Interviewer: The target is a DUF433 domain-containing protein from candidate division MSBL1.

Target sequence: MSETVKEAKIVKDEKMGGAARLEGTRVRVMDIVKKYEILGYSAEEISQAFGVSVKDVFDALSYYQDHREEVRSEIREQRDFVEKYRSSAET

Starting nanobody, numbered sequentially along the chain: QVQLQESGGGLVQAGGSLRLSCAASGNTGSLDAMGWYRQAPGKEREFVAGIVGFDTIYADSVKGRFTISRDNAKNTVYLQMNSLKPEDTAVYYCAAARRREDESYWGQGTQVTVSS

Predicted structure:
């Protein structure tokens, strides 16, 4: 039996640029936090929007509470990247 | 490292619709952004629409007429173009980028021609 215990569904690896995500999905913690905290969606609405369980949503929000600046930094980085991508027609 | 293949361009009358596809292959892990740019003859290439993560972004000139979507299983992005106008005539390029790279990946382009 492996004695390595991962956090349940939250992983950080090279997928999704190293952002924390639900294991086995492309859904990042930051994606859930944006809908919950900024857009005001309920956990059930987020579950339906992303095709993940309500438990997965709460696991991501729990991770966020322990890693607030990490996740907020990821949200800011994506906003900056969106602007760079939108403006980078010639590169 | 990453190859982008566009399809779905063609000739259509004003008011008509077209659906563009762009399939990504190669080292496609961590492609954070995929989307579309266009270039009309004699003009600079301009942004049309993109997906970054789960966020969609549109140029003001196409909002409400174009819809971008992505099939993650196929690494393919689609551009549904409705209510086409002659000013939409251009070569449409698929583009992709990773968050932590300065370089973008580009397709060869597909011609869209909208006749009045």
């Amino acid at each position: 039996m492996s004695e390595t215990v991962k956090e349940a569904k939250i992983v950080k690896d090279e997928k999704m640029g190293g952002a924390a995500r639900l294991e086995g999905t492309r859904v990042r913690v930051m994606d859930i936090v944006k809908k919950y905290e900024i857009l005001g969606y309920s956990a059930e609405e987020i579950s339906q929007a992303f095709g993940v369980s309500v438990k997965d949503v709460f696991d991501a929000l729990s991770y966020y509470q322990d890693h607030r600046e990490e996740v907020r930094s990821e949200i800011r980085e994506q906003r900056d990247f969106v602007e760079k991508y939108r403006s980078s027609a010639e590169t | 490292q990453v190859q982008l293949q566009e399809s779905g361009g063609g000739l259509v009358q004003a008011g008509g619709s077209l659906r563009l596809s762009c399939a990504a292959s190669g080292n496609t892990g961590s492609l954070d952004a995929m989307g579309w740019y266009r270039q009309a003859p004699g003009k600079e290439r301009e942004f049309v629409a993109g997906i970054v993560g789960f966020d969609t972004i549109y140029a003001d000139s196409v909002k409400g007429r174009f819809t971008i979507s992505r099939d993650n299983a196929k690494n393919t992005v689609y551009l549904q173009m409705n209510s086409l106008k002659p000013e939409d005539t251009a070569v449409y390029y698929c583009a992709a980028a990773r968050r932590r790279e300065d370089e973008s990946y580009w397709g060869q382009g597909t011609q869209v021609t909208v006749s009045s």

All the structures and binding effects we discuss are computed predictions, not laboratory measurements.

What's the binding verdict on Ala97Gly, in the binder's CDR3?

Designer: Indifferent: no real change is predicted. Ala97 rests against the target's Phe81 and Tyr85, while glycine, lacking a side chain, keeps no steady contact. Binder Asp32 gains a salt bridge to target Arg28 as binder Asp102 loses one to target Lys84, so the changes may offset each other. The starting design remains the template for the next variant.

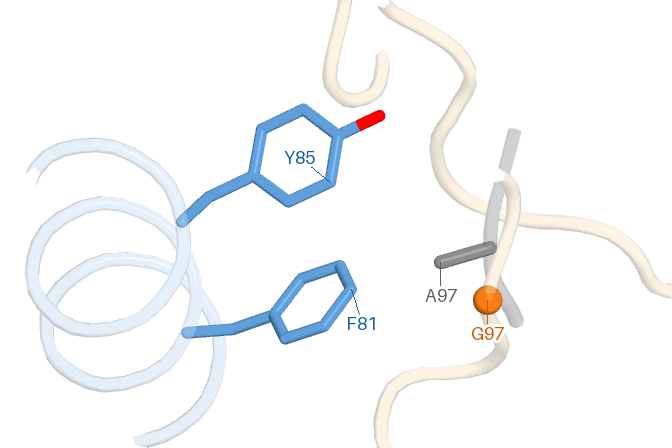
Ala97Gly beside target Phe81 and Tyr85, with the old side chain gray, the new one orange and target residues blue. Dashes in these pictures mark polar contacts in a single prediction; the discussion ignores those that don't recur across predictions.

Interviewer: True or false: the neighbouring Arg98His would outperform the template.

Designer: False, the two are predicted to tie. Either residue only grazes target Phe81. Hydrogen bonds from binder Gly35 and Tyr37 to target Tyr85 disappear, apparently at little cost.

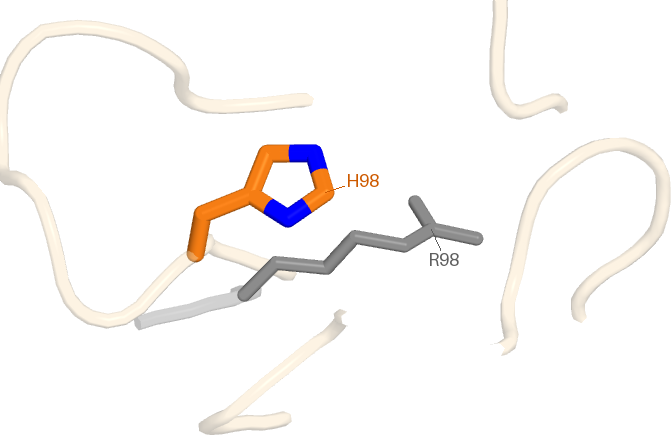
Arg98His, with no target residue near enough to draw.

Interviewer: Does Ser30Arg, in CDR1, favour binding or disfavour it?

Designer: Neither, the predictions suggest. Serine brushes the target's Glu14 and Gly17, whereas arginine lies along its Glu14, Lys15 and Met16. Extra contact between a flexible side chain and this loop seems to be worth little.

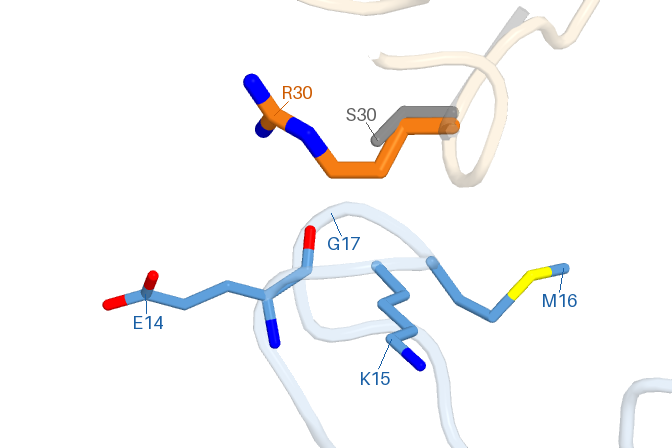
Ser30Arg with target Glu14, Lys15, Met16 and Gly17.

Interviewer: What's the verdict on Gly50Arg+Phe54Tyr, both in CDR2?

Designer: Unfavourable: weaker predicted binding. In the template, Gly50 just reaches target Tyr85, and Phe54 nestles against target Arg26, Val27, Asp31 and Phe50. The variant cannot be placed reliably on the target. Arginine's bulk or tyrosine's hydroxyl could be responsible, but the pair doesn't separate them.

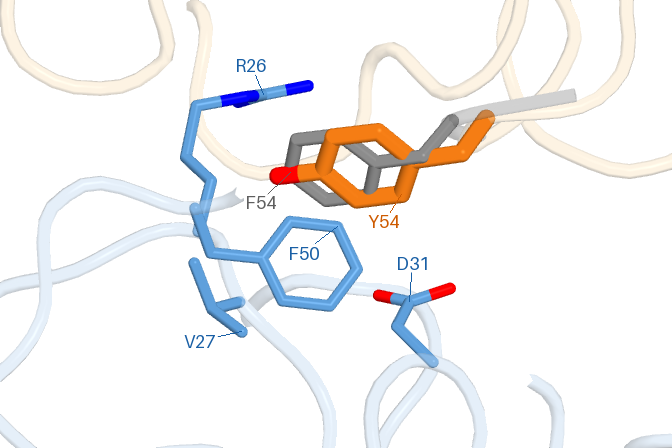
Phe54Tyr with target Arg26, Val27, Asp31 and Phe50.

Interviewer: True or false: Arg98Gln would beat the template.

Designer: False, a tie is expected. Glutamine skims target Phe81 just as arginine does. Together with the histidine result, this suggests that the positive charge here is dispensable.

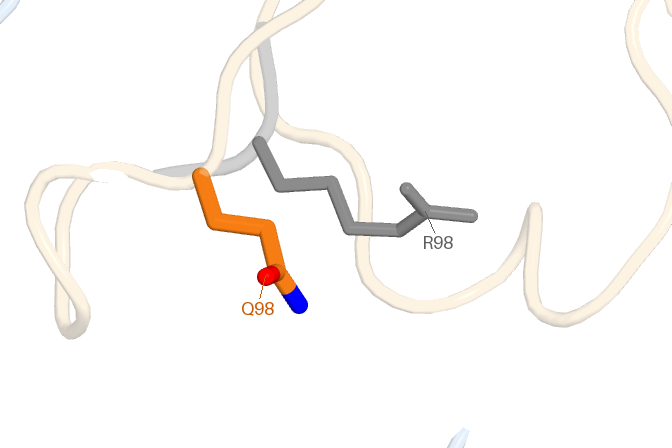
Arg98Gln, with no target residue within drawing range.

Interviewer: Does Ala97Asn help binding or hinder it?

Designer: Neither, as modelled. The polar asparagine keeps alanine's contact with target Tyr85 but gives up Phe81, and binder Asn72 loses its hydrogen bond to target Arg26. Neither loss appears to matter much.

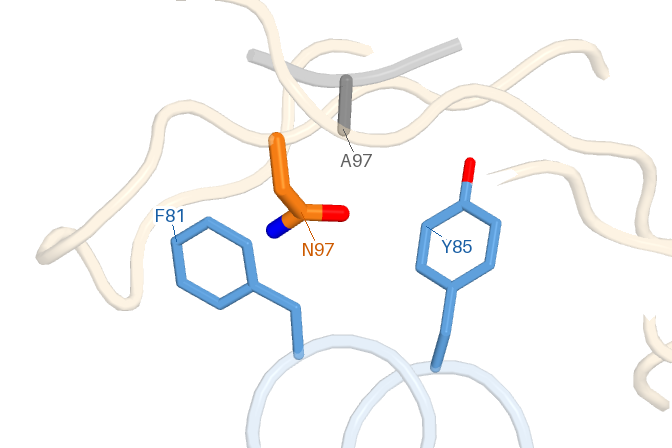
Ala97Asn beside target Phe81 and Tyr85.

Interviewer: And the verdict on Val52Tyr, in CDR2?

Designer: Unfavourable: binding is predicted to weaken. Val52 fits against the target's helical Gln78, Phe81 and Val82, with its backbone hydrogen-bonded to Gln78. With tyrosine, no dependable binding arrangement emerges. I infer that an aromatic ring is too large for this spot.

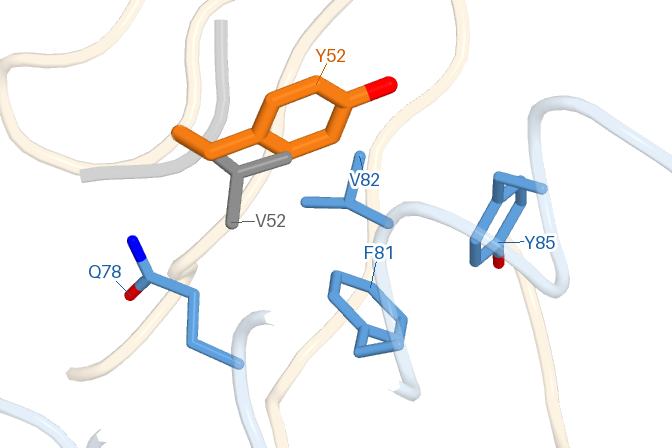
Val52Tyr with target Gln78, Phe81, Val82 and Tyr85.

Interviewer: True or false: Ala97Ile would outperform the template.

Designer: False, they come out level in the predictions. Isoleucine touches the same target rings as alanine, Phe81 and Tyr85. Binder Gly29 gains a backbone hydrogen bond with target Met16, while binder Gly35 and Tyr37 lose theirs to Tyr85. Position 97 seems to tolerate small, polar and bulky residues alike.

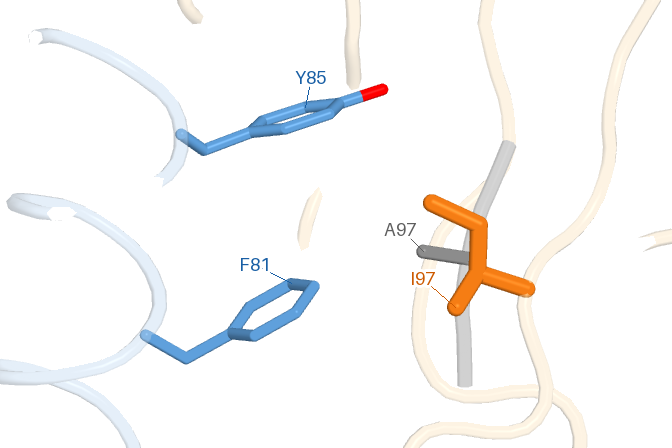
Ala97Ile beside target Phe81 and Tyr85.

Interviewer: Does Leu31Ile, in CDR1, favour binding or disfavour it?

Designer: Neither, by the predictions. Leucine makes only glancing contact with target Arg26, and isoleucine has no lasting contact, so there is probably little to lose. The template is still the starting design.

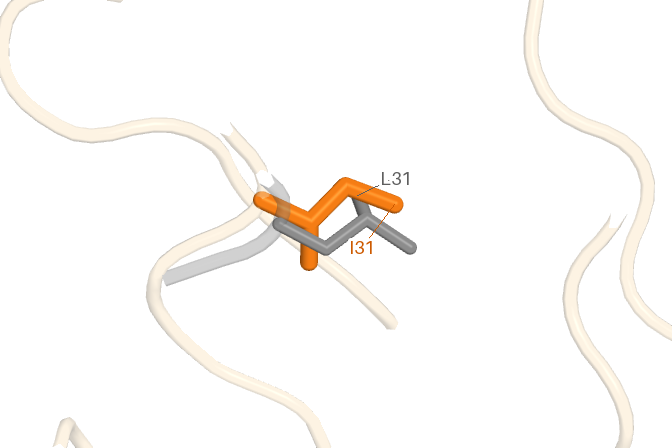
Leu31Ile, with no target residue close enough to show.

Interviewer: What's the verdict on Ile57Val, in CDR2?

Designer: Favourable: stronger predicted binding. Isoleucine leans on target Val82, while valine, a carbon smaller, meets Arg86 one helical turn along. Binder Arg100 also gains a hydrogen bond to the backbone of target Gly17. The shorter side chain may let the binder settle more comfortably against the helix. This variant becomes the template.

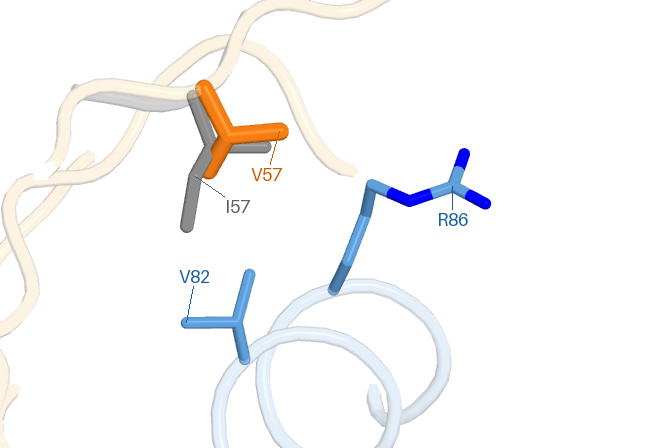
Ile57Val with target Val82 and Arg86.

Interviewer: True or false: Ala33Pro, in CDR1, would improve on that.

Designer: True, it is predicted to do better. Proline keeps alanine's contacts with target Phe81 and Tyr85, but the binder shifts. Its Phe47, Val52 and Asp55 gain contact with target Ala89, Tyr85 and Val82 respectively, while its Asp32 leaves Phe81 and its Gly35 and Tyr37 lose their hydrogen bonds to Tyr85. Proline's ring suits aromatic faces and may also stiffen the loop. It joins the template.

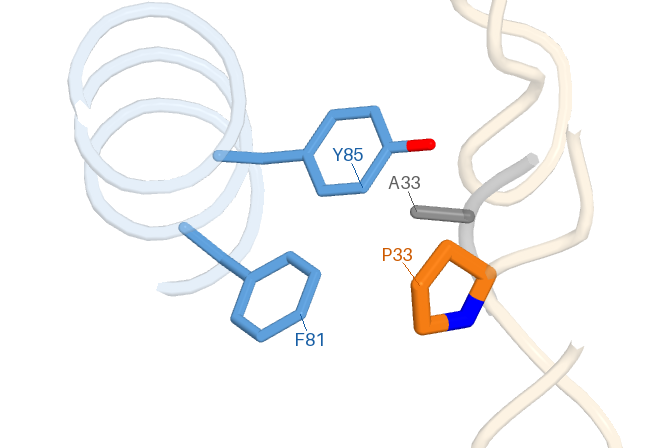
Ala33Pro beside target Phe81 and Tyr85.

Interviewer: Does Phe54Trp favour binding or disfavour it?

Designer: It favours it, as computed. Tryptophan retains phenylalanine's contacts with target Arg26, Val27, Asp31 and Phe50, and adds a hydrogen bond to the Arg26 backbone. Binder Asn72 gains one to the backbone of target Gly51. The likely advantage is a broader ring with an NH donor, which phenylalanine lacks. Trp54 is carried forward.

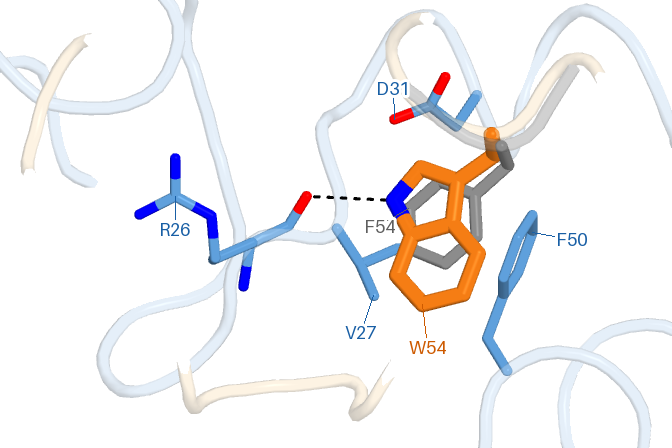
Phe54Trp with target Arg26, Val27, Asp31 and Phe50.

Interviewer: What's the verdict on Leu31Val+Arg100Tyr, in CDR1 and CDR3?

Designer: Favourable: binding is expected to strengthen. By now the backbone at binder position 31 hydrogen-bonds to target Arg26, and valine preserves that. Arg100 has no steady contact in this template, whereas tyrosine lies against target Phe81. That aromatic pairing is a plausible explanation, but neither substitution is tested alone. Both enter the template.

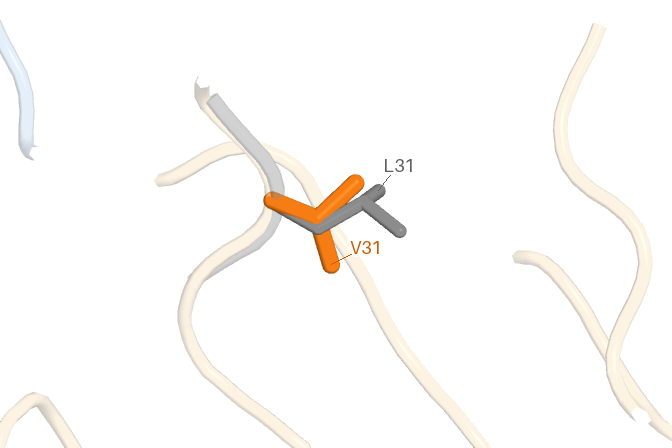
Leu31Val, with no target residue near enough to appear.

Interviewer: True or false: Ser30Gly+Val57Leu would outperform the template.

Designer: False, it is predicted to fall far short. Ser30 only brushes target Glu14, while glycine forms a backbone hydrogen bond with target Lys15. Val57 touches target Tyr85 and Arg86, while leucine touches Val82 and Tyr85. Binder Gly29 loses its hydrogen bonds to target Met16 and Arg26, and binder Trp54 no longer rests on Arg26. A looser CDR1 or extra bulk at 57 could each be to blame. The template stays.

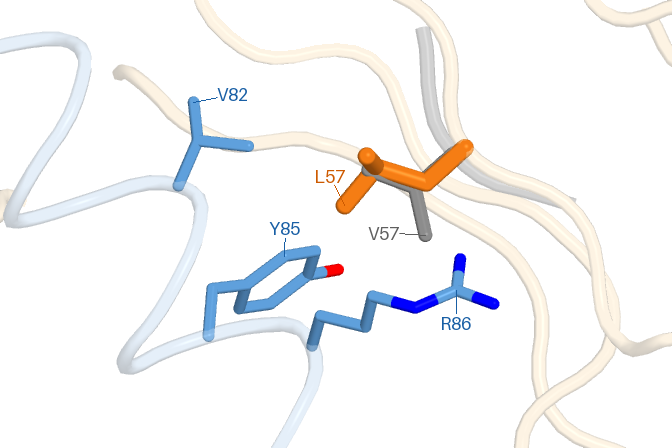
Val57Leu with target Val82, Tyr85 and Arg86.

Interviewer: Does Arg99Lys, in CDR3, help or hinder?

Designer: It hinders predicted binding severely. Arginine hydrogen-bonds to target Gln78 and lies against Phe81, despite the like charge of target Arg28 nearby. Lysine merely skims target Met16 and Gly17, and binder Gly29 and Trp54 lose interactions with target Arg26. Since the charge is unchanged, arginine's flat, hydrogen-bonding guanidinium group is probably what counts.

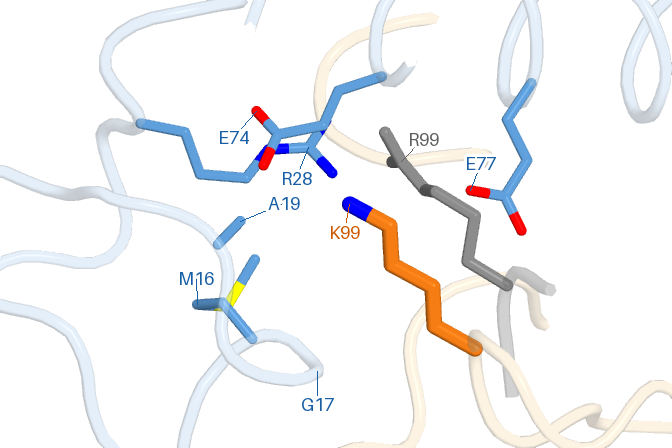
Arg99Lys, with the old binder laid onto the new pose, among target Met16, Gly17, Ala19, Arg28, Glu74 and Glu77.

Interviewer: What's the verdict on Pro33Thr?

Designer: Unfavourable: much weaker predicted binding. Threonine keeps proline's contact with target Tyr85 but loses Phe81, and the binder moves. Its Gly29 and Asn72 lose backbone hydrogen bonds with target Met16 and Arg26. New interactions, including a salt bridge from binder Asp32 to target Arg28, don't compensate. Proline's advantage over both alanine and threonine suggests that its rigid ring helps position the loop.

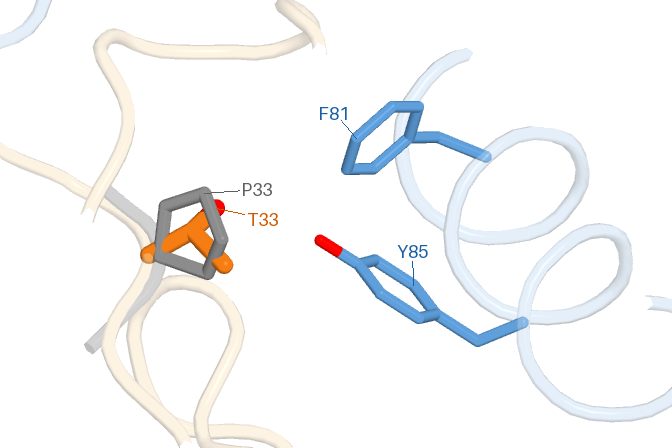
Pro33Thr beside target Phe81 and Tyr85.

Interviewer: True or false: Gly53Asn+Trp54Ile would beat the template.

Designer: False, it is expected to do far worse, and its position on the target becomes uncertain. Gly53 sits lightly against target Met16, Arg28 and Gln78, where asparagine might not fit. Isoleucine lacks both the ring and the donor that Trp54 offers the patch around target Arg26. Either change could explain the result.

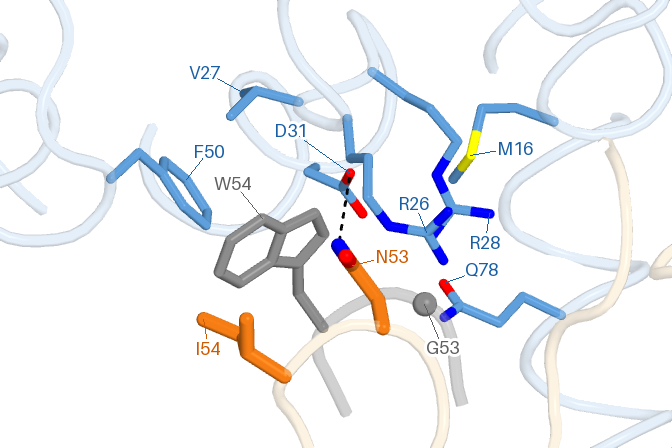
Gly53Asn+Trp54Ile with target Met16, Arg26, Val27, Arg28, Asp31, Phe50 and Gln78.

Interviewer: Does Val52Phe favour binding or disfavour it?

Designer: It strongly disfavours it in the predictions. Phenylalanine keeps valine's backbone hydrogen bond to target Gln78 and its contacts with Phe81, Val82 and Tyr85. But the binder shifts: its Gly29 loses hydrogen bonds to target Met16 and Arg26, and its Val31 loses the bond to Arg26. As with tyrosine, size is the likely problem, here apparently levering CDR1 out of place.

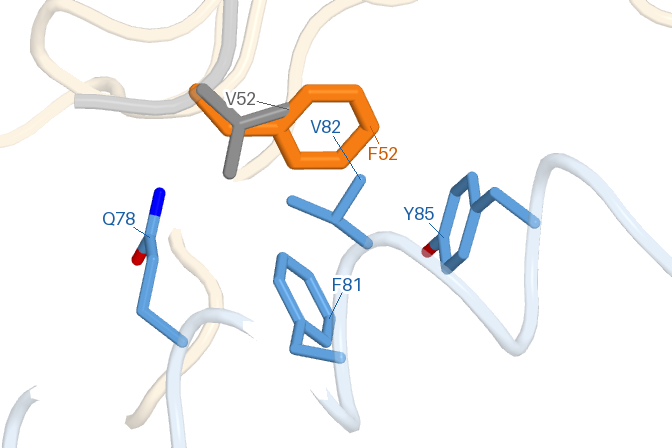
Val52Phe with target Gln78, Phe81, Val82 and Tyr85.

Interviewer: What's the verdict on Ser30Thr?

Designer: Indifferent: no real change is predicted. Threonine's extra methyl group comes with fuller contact with target Glu14, but, as with arginine, touching more of this loop brings no clear benefit. The template keeps serine.

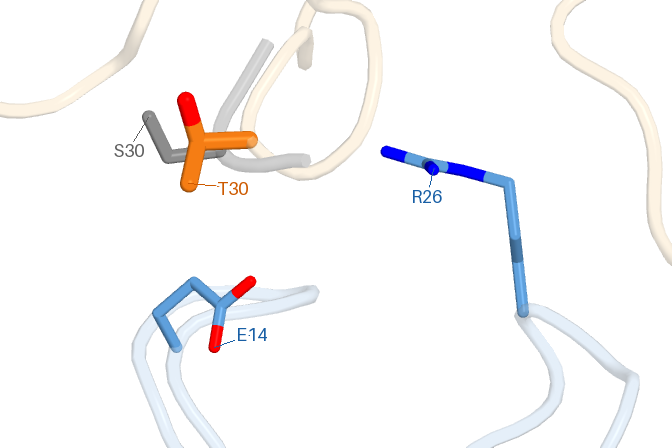
Ser30Thr with target Glu14 and Arg26.

Interviewer: Which design comes out best overall?

Designer: The template carrying Leu31Val+Ala33Pro+Phe54Trp+Ile57Val+Arg100Tyr. It is predicted to bind far better than the starting nanobody, with a confidently modelled interface.

Its sequence is: QVQLQESGGGLVQAGGSLRLSCAASGNTGSVDPMGWYRQAPGKEREFVAGIVGWDTVYADSVKGRFTISRDNAKNTVYLQMNSLKPEDTAVYYCAAARRYEDESYWGQGTQVTVSS

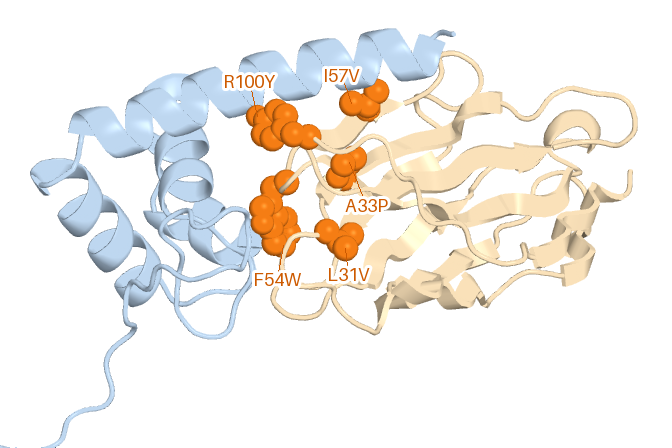
The whole final complex, with the target pale blue, the binder pale orange and side chains that differ from the start shown as orange spheres.

Interviewer: So what does this target want from a binder?

Designer: The predictions favour holding two regions at once. The first is the target helix bearing Gln78, Phe81, Val82, Tyr85 and Arg86. It suits compact nonpolar side chains: proline at binder position 33 and valines at 52 and 57. Binder Arg99 and Asp55 hydrogen-bond to Gln78, and Asp55 also forms a salt bridge with target Lys34. Binder Phe47 and Tyr100 add aromatic contact, though Tyr100's own contribution is unresolved.

The second is the patch around target Arg26, Val27, Asp31 and Phe50. It favours a large aromatic with a hydrogen-bond donor, tryptophan, at binder position 54. Backbone hydrogen bonds from binder Gly29, Val31 and Asn72 secure Arg26, and Gly29 also holds target Met16.

The predictions argue against aromatic rings at binder position 52, threonine at 33 and lysine at 99, and, less conclusively, against the paired changes tried at 50 and 54, 53 and 54, and 30 and 57. Single substitutions at 30, 97 and 98 make little difference. Above all, avoid local changes that disturb the hold on the target's Met16 and Arg26 loops, a loss that repeatedly accompanies large drops in predicted binding.